The starting design is an antibody Fv modelled against the monooxygenase YcnE from Clostridiaceae, where it sits over a loop and the neighbouring helices.

Target: MITIISNNIIQEQKQQTFLSIVKKMAEESRKEKGCISYTIHQNTQNSLHYCIIEQWEDENAISYHNNTEHFKTLVPQIRECRTEQKQINHFRIMNI

Starting design: VH: EVQLVESGGGVVQPGRSLRLSCAASGFTFSKYWMHWVRQAPGRGLEWVAVIRENGDQKHYVDSVKGRFTISRDNSKNTLYLQMNSLRAEDTAVYFCASERGRPMSYMDYWGQGTLVTVSS VL: DIQMTQSPSSLSASVGDRVTITCRASQSNIKYLNWYQQKPGKAPNLLIFAADKLQSGVPSRFSGSGSGTEFTLTISSLQPEDFAAYYCLQGQSYPLTFGQGTRLEIK

The two are predicted to dock like this:
Amino acid sequence: MITIISNNIIQEQKQQTFLSIVKKMAEESRKEKGCISYTIHQNTQNSLHYCIIEQWEDENAISYHNNTEHFKTLVPQIRECRTEQKQINHFRIMNI
Amino acid sequence: EVQLVESGGGVVQPGRSLRLSCAASGFTFSKYWMHWVRQAPGRGLEWVAVIRENGDQKHYVDSVKGRFTISRDNSKNTLYLQMNSLRAEDTAVYFCASERGRPMSYMDYWGQGTLVTVSS
Amino acid sequence: DIQMTQSPSSLSASVGDRVTITCRASQSNIKYLNWYQQKPGKAPNLLIFAADKLQSGVPSRFSGSGSGTEFTLTISSLQPEDFAAYYCLQGQSYPLTFGQGTRLEIK
Repeated sequence: MITIISNNIIQEQKQQTFLSIVKKMAEESRKEKGCISYTIHQNTQNSLHYCIIEQWEDENAISYHNNTEHFKTLVPQIRECRTEQKQINHFRIMNI
Repeated sequence: EVQLVESGGGVVQPGRSLRLSCAASGFTFSKYWMHWVRQAPGRGLEWVAVIRENGDQKHYVDSVKGRFTISRDNSKNTLYLQMNSLRAEDTAVYFCASERGRPMSYMDYWGQGTLVTVSS
Repeated sequence: DIQMTQSPSSLSASVGDRVTITCRASQSNIKYLNWYQQKPGKAPNLLIFAADKLQSGVPSRFSGSGSGTEFTLTISSLQPEDFAAYYCLQGQSYPLTFGQGTRLEIK
């Protein structure tokens, strides 16, 4: 099980556009069998900062996701909404 | 020995409801994803719904969204399908099937099915 | 949604024949492609999972191949018990989708 956490700082004038696009991304990603969860979070102290938290079954699930039409179509649109490059990390769940 | 036994099928009028049950034994039910698959008479197989091991994730075929609800009771080793607002096109044999977890996730155990007939 | 196009829809063959059944996916990079056998009045039975892996207890005359969009079930030498319906299933993305099926009949 792999957790992906990405931090996105969004242009103020593109906030509604961003939310519409990530809603579609989340809806389509949750249809993928390998998607365990896909959630969007807003920083309570910075309304333009959004965190996307994803959980995937394994690396094959992430590879499939990266090759879907919704990923290829929507990721460039999400990028256009950011003020800077996203910060992204991958984590393995520790069974403790 | 793994067993899946469906029940609750019958003949109903359009717009009515039915609840299907699938009793499981011979495996650790709470570790398996459970599916409903249907087959209209003389037709092919159609996947209907899935529920994950703890019930926190469900998916449906579009034709049943908003009408059917998949659920499970892990303490009773039982899978359910609540079917509301039934239509003639829902007429089928309904199978429950289990999906083994990681690393390979495929429907490998099936019940024998229960017939649902929706007719005026 | 991923559409699965299965061919042929029906096939007549003799005991001992080699037969192939194909499935074509509407999307590339499918890994979780399964094959099922169904005899009249019975539940489906899993033959092949992950395109090419044989389920426990299934005779070795059954084999699967393919990747991406094109997948094949092969029966190397038909036996009398192999006359049945066959379905592919993509298990990659919801909704899961079956091919329309292939009826394999005795000639």

Numbering is sequential along each chain. Binder residues are marked VH or VL, and unmarked ones are the target's. Every structure, gain and loss here is computed, and none has been checked by experiment.

The target's loop residue K33 lies against VH W33 and VL Y94 and forms a salt bridge with VH E99. The backbones of VL Q92 and VL Y94 hydrogen-bond to those of K33 and K31, respectively. VH R52 and VH R102 pair with E57, while VL Q92 rests on Y64 and VL N29 on N67. Each step starts from the incumbent, the best design so far.

## Step 1

Q: What does VH G55→E do in CDR-H2?

A: It brings a predicted gain and is kept. Neither residue holds a steady target contact. VH M104 newly packs against E57, but the contacts offer no direct explanation.

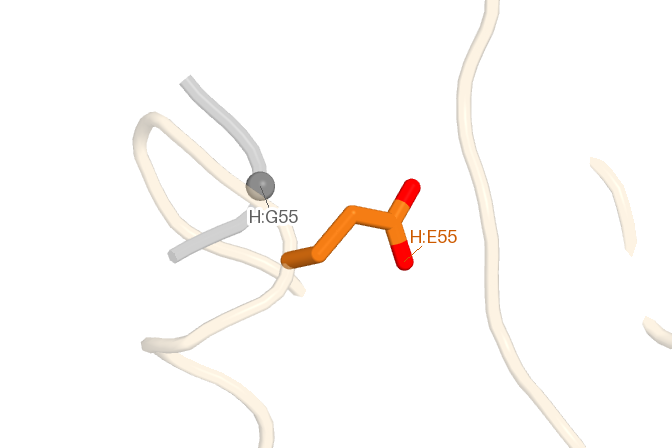
VH G55→E, with the old binder overlaid on the new pose, old residue gray and new orange; target residues, blue in other close-ups, are too distant to appear. Here and below, any dashes link polar atoms that lie close in one sampled model; only those that persist from model to model count as bonds in the text.

## Step 2

Q: How does VL G91→D fare in CDR-L3?

A: The design is predicted to bind better and becomes the incumbent. Glycine only grazes K33, whereas aspartate packs against it and forms a salt bridge, the likely source of the gain. The VH M104 backbone also gains a hydrogen bond to E57.

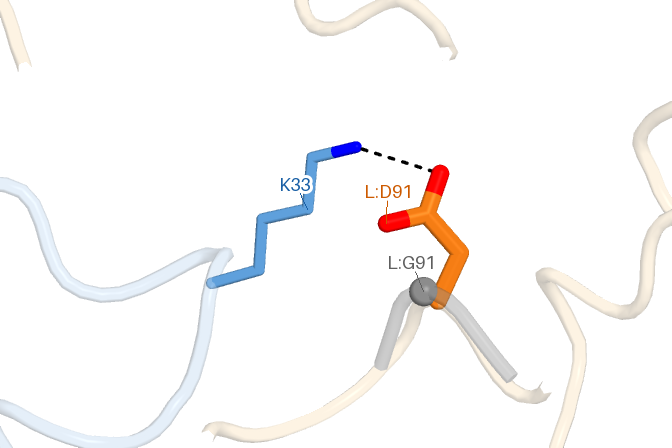
VL G91→D beside target K33.

## Step 3

Q: What follows from VL Y94→D in the same loop?

A: The modelled interaction gets weaker, so tyrosine stays. Aspartate keeps the K31 contacts but loses the packing on K33. VH R52 shifts its hydrogen bond from the C35 backbone to that of R30, which VH H59 releases. One possible cost is placing a charge at the interface without a salt bridge.

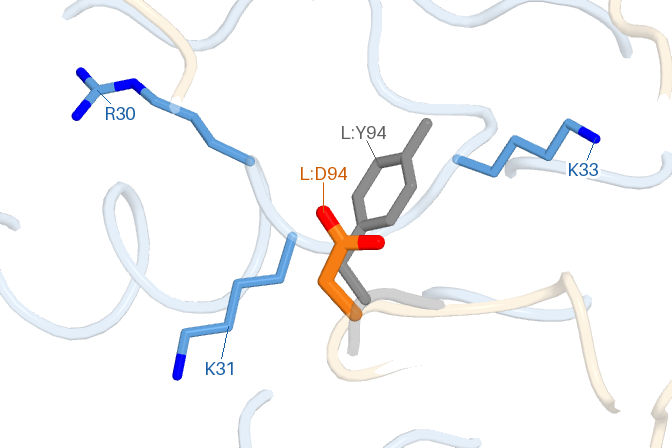
VL Y94→D with target R30, K31 and K33.

## Step 4

Q: What about VH R52→Q in CDR-H2?

A: It is inferior by the score and is dropped. Arginine hydrogen-bonds to the C35 backbone, while the shorter glutamine finds no steady partner. Contacts of VH W33 with K33, VH H59 with R30 and VH R102 with I36 also go, suggesting that arginine helps seat this particular incumbent.

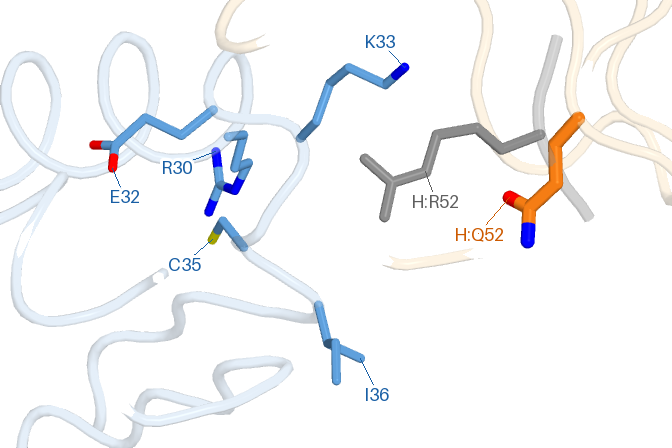
VH R52→Q with target R30, E32, K33, C35 and I36.

## Step 5

Q: How do VL I30→L in CDR-L1 and VL D91→Y and VL Q92→H in CDR-L3 fare together?

A: They give a large predicted loss and are discarded. In the incumbent, VL I30 brushes Y64, VL D91 pairs with K33, and VL Q92 contacts Y64 and the K33 backbone. The variant cannot be placed reliably, so its contacts are unknown. Removing the acid plausibly hurts, but no change is isolated.

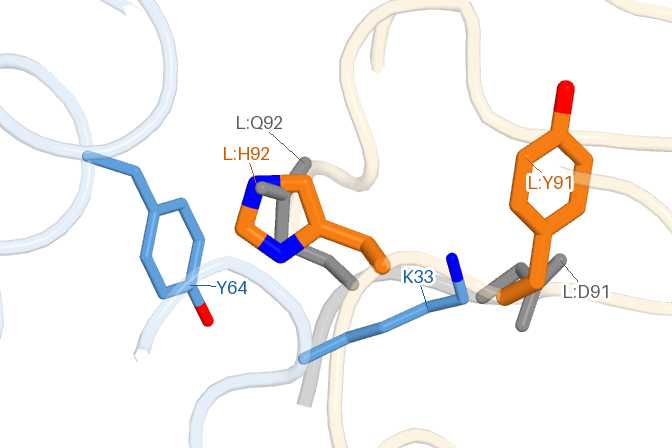
VL Q92→H and VL D91→Y with target K33 and Y64.

## Step 6

Q: What comes of combining VL Y32→R in CDR-L1 with VL S93→M and VL L96→E in CDR-L3?

A: The modelled interaction gets stronger, and all three carry forward. VL E96 forms a salt bridge with K33, where leucine had no steady contact. VL M93 replaces serine's glancing contacts with packing on K31, E32, Y64 and H70. VL R32 trades tyrosine's faint touch on D58 for packing on K33, bringing like charges close. The new bridge and packing may outweigh that repulsion, though the credit cannot be divided.

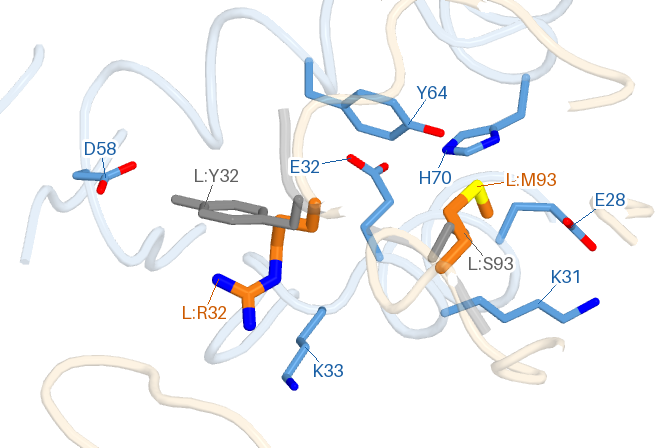
VL S93→M and VL Y32→R among target E28, K31, E32, K33, D58, Y64 and H70.

## Step 7

Q: What does VL M93→Y do?

A: The design is predicted to bind far worse, so methionine stays. Tyrosine keeps E32 and reaches T68 but gives up K31, Y64 and H70. Its rigid ring probably cannot fit where the flexible methionine lies. Elsewhere, VH W33 and VH R52 gain contacts with E57, while VH H59 and VH M104 lose their hydrogen bonds.

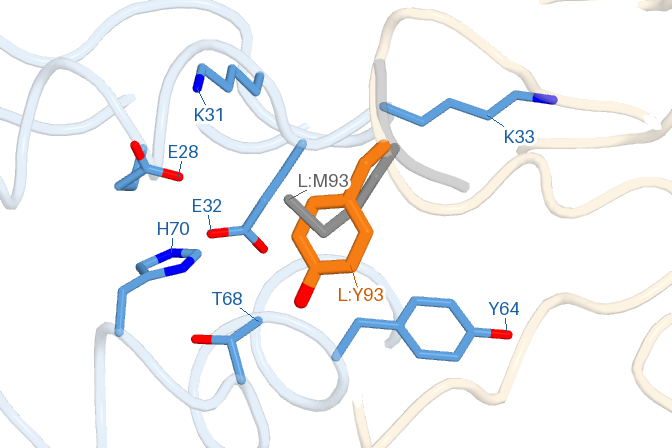
VL M93→Y among target E28, K31, E32, K33, Y64, T68 and H70.

## Step 8

Q: What is the effect of VH K31→D in CDR-H1?

A: Predicted binding is about the same, and the incumbent stands. Neither side chain steadily touches the target, which probably explains why reversing the charge matters so little.

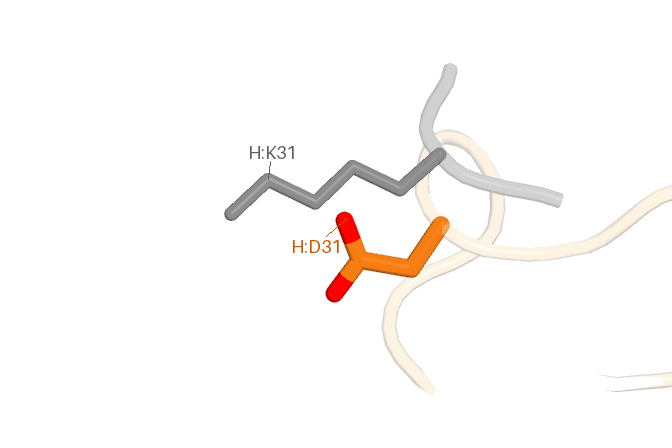
VH K31→D, with no target residue near enough to draw.

## Step 9

Q: How does VL I30→V fare in CDR-L1?

A: It is level by the score and is not kept. Isoleucine only skims Y64, so the smaller valine appears to give up little in losing that contact.

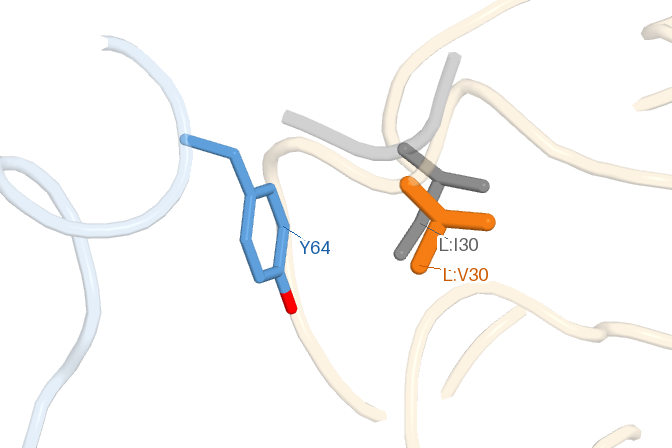
VL I30→V beside target Y64.

## Step 10

Q: What happens with VH H59→Q in CDR-H2?

A: The modelled interaction holds steady, and histidine stays. Its hydrogen bond to the R30 backbone and its packing on K31 fade to light touches with glutamine, and VH K65 comes near the like-charged K31. The histidine contacts thus seem dispensable.

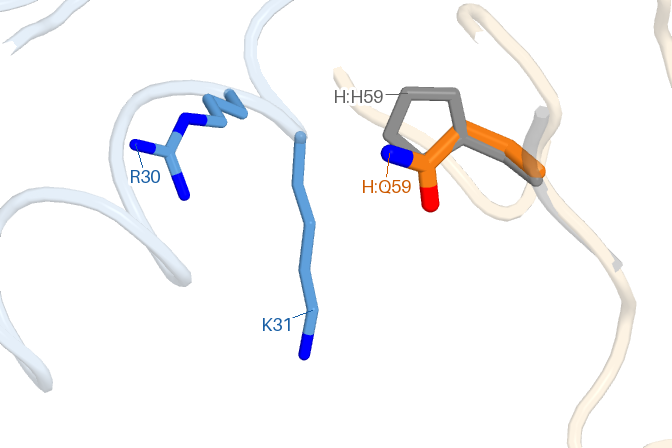
VH H59→Q with target R30 and K31.

## Step 11

Q: What about VL Y94→F in CDR-L3?

A: There is no clear predicted gain or loss, so the incumbent remains. Phenylalanine preserves the backbone bond to K31 and the packing on K31 and K33, suggesting that the hydroxyl adds little.

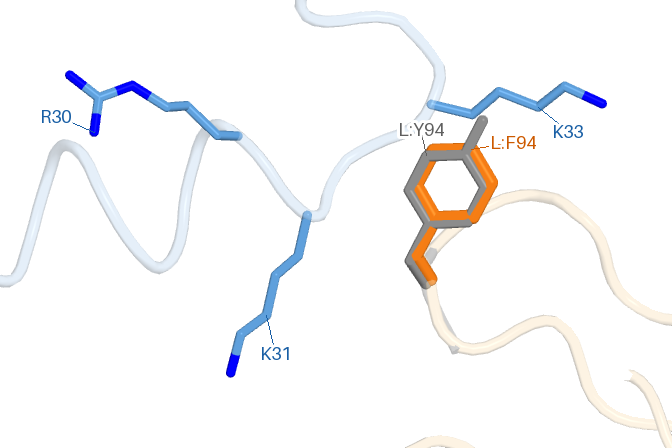
VL Y94→F with target R30, K31 and K33.

## Step 12

Q: And VL Y94→V?

A: It is predicted to bind about as well and is not adopted. Valine keeps the K31 contacts but leaves K33. VH R52 and VH H59 lose their hydrogen bonds to the target backbone, while VH R102 gains one at K33. Aspartate shed similar contacts in step 3, so that loss may reflect its charge or the earlier incumbent more than the missing ring.

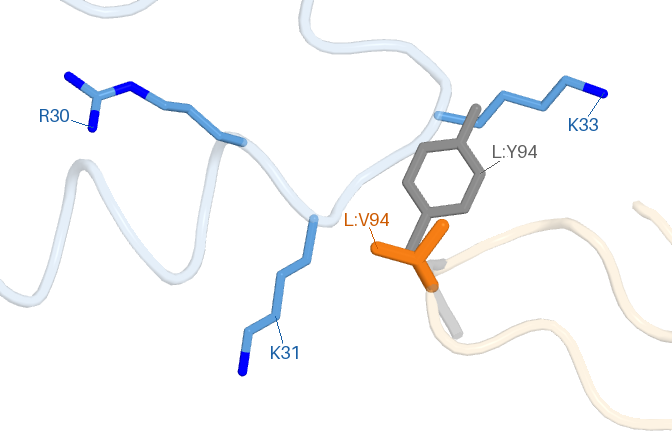
VL Y94→V with target R30, K31 and K33.

## Step 13

Q: What does VL R32→M do in CDR-L1?

A: The score is essentially unchanged, and arginine stays. Methionine also packs on K33, without the positive charge, so repulsion here seems to cost little.

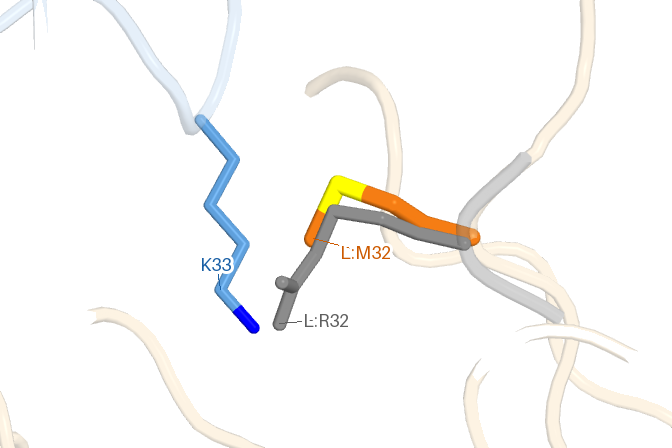
VL R32→M beside target K33.

## Step 14

Q: How does VH R52→L fare in CDR-H2?

A: Predicted binding stays level, and the change is set aside. Leucine loses arginine's hydrogen bonds to the K33 and C35 backbones, and VH H59 releases R30. Meanwhile VH R102 bonds to the K33 backbone and VL N29 meets N67. The contrast with step 4 may arise from these replacements, from leucine itself, or from the VL contacts added since.

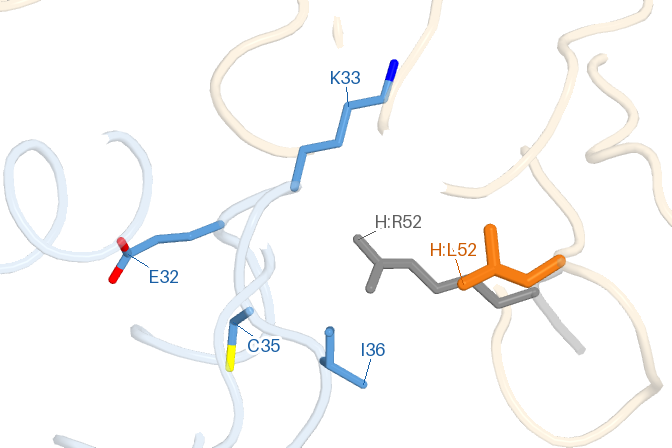
VH R52→L with target E32, K33, C35 and I36.

## Step 15

Q: What comes of VH W33→M, VH H59→Q and VH E99→W, one in each VH CDR?

A: The combination is far inferior by the score and is dropped. The packing of VH W33 and the salt bridge of VH E99 both dwindle to faint contact with K33, and VH Q59 only grazes R30 and K31. VH M104 loses its packing on K33 and G34 and its hydrogen bond to E57. Since VH H59→Q alone is neutral, suspicion falls on the other two.

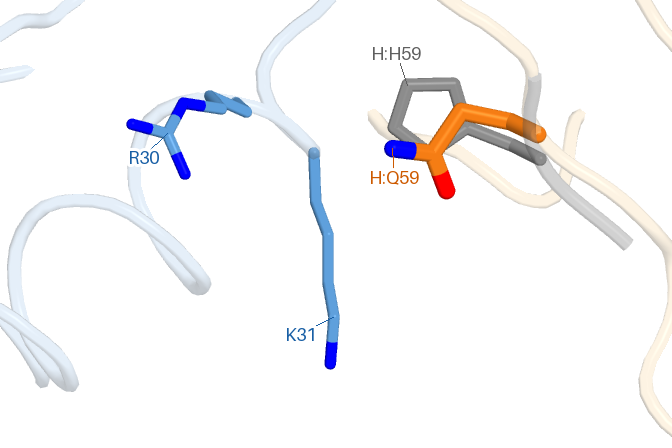
VH H59→Q, one of this step's changes, with target R30 and K31.

## Step 16

Q: What does VH E99→W do alone in CDR-H3?

A: The modelled interaction gets much weaker, and glutamate stays. Tryptophan packs on K33 but cannot pair with its charge, and VH M104 loses the same contacts as in step 15. This change suffices for a large predicted loss, probably through both the missing bridge and bulk that disturbs the loop.

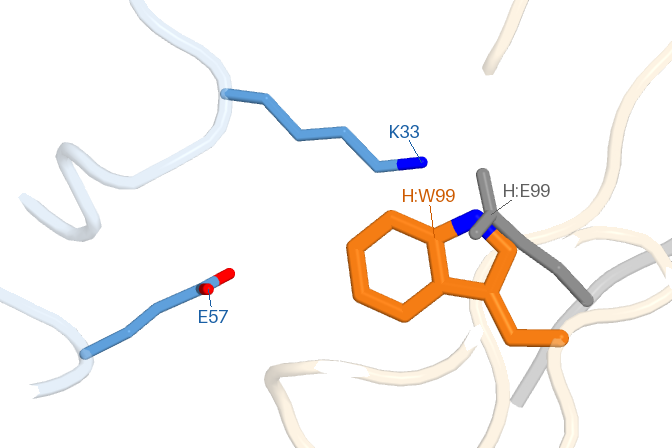
VH E99→W with target K33 and E57.

## The final design

The best design is the one from step 6, predicted to bind far better than the start and with a confidently modelled interface. It carries VH G55→E, VL Y32→R, VL G91→D, VL S93→M and VL L96→E.

Final design: VH: EVQLVESGGGVVQPGRSLRLSCAASGFTFSKYWMHWVRQAPGRGLEWVAVIRENEDQKHYVDSVKGRFTISRDNSKNTLYLQMNSLRAEDTAVYFCASERGRPMSYMDYWGQGTLVTVSS VL: DIQMTQSPSSLSASVGDRVTITCRASQSNIKRLNWYQQKPGKAPNLLIFAADKLQSGVPSRFSGSGSGTEFTLTISSLQPEDFAAYYCLQDQMYPETFGQGTRLEIK

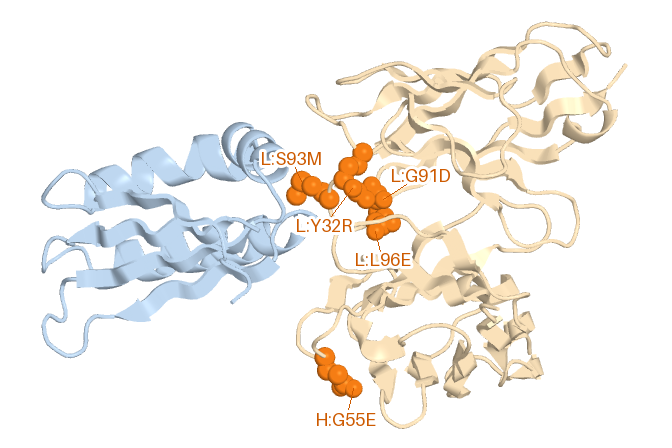
The final complex, with the target pale blue, the binder pale orange and side chains that differ from the start as orange spheres.

Above all, the predictions favor surrounding target K33 with acids: VH E99, VL D91 and VL E96, the last tested only in combination. VH W33 and VH M104 pack around the same lysine, and the backbones of VL Q92 and VL Y94 hold the target's backbone at K33 and K31. At VL 93, they favor a flexible, nonpolar side chain that reaches K31, E32, Y64 and H70.

There is latitude at VH 31, VH 59, VL 30 and VL 32, and VL 94 accepts phenylalanine or valine. VH 52 tolerates leucine in the final design, although glutamine is a predicted loss in an earlier one. The predictions argue against aspartate at VL 94, tyrosine at VL 93, and bulky aromatics in place of the acids that meet K33, most clearly at VH 99.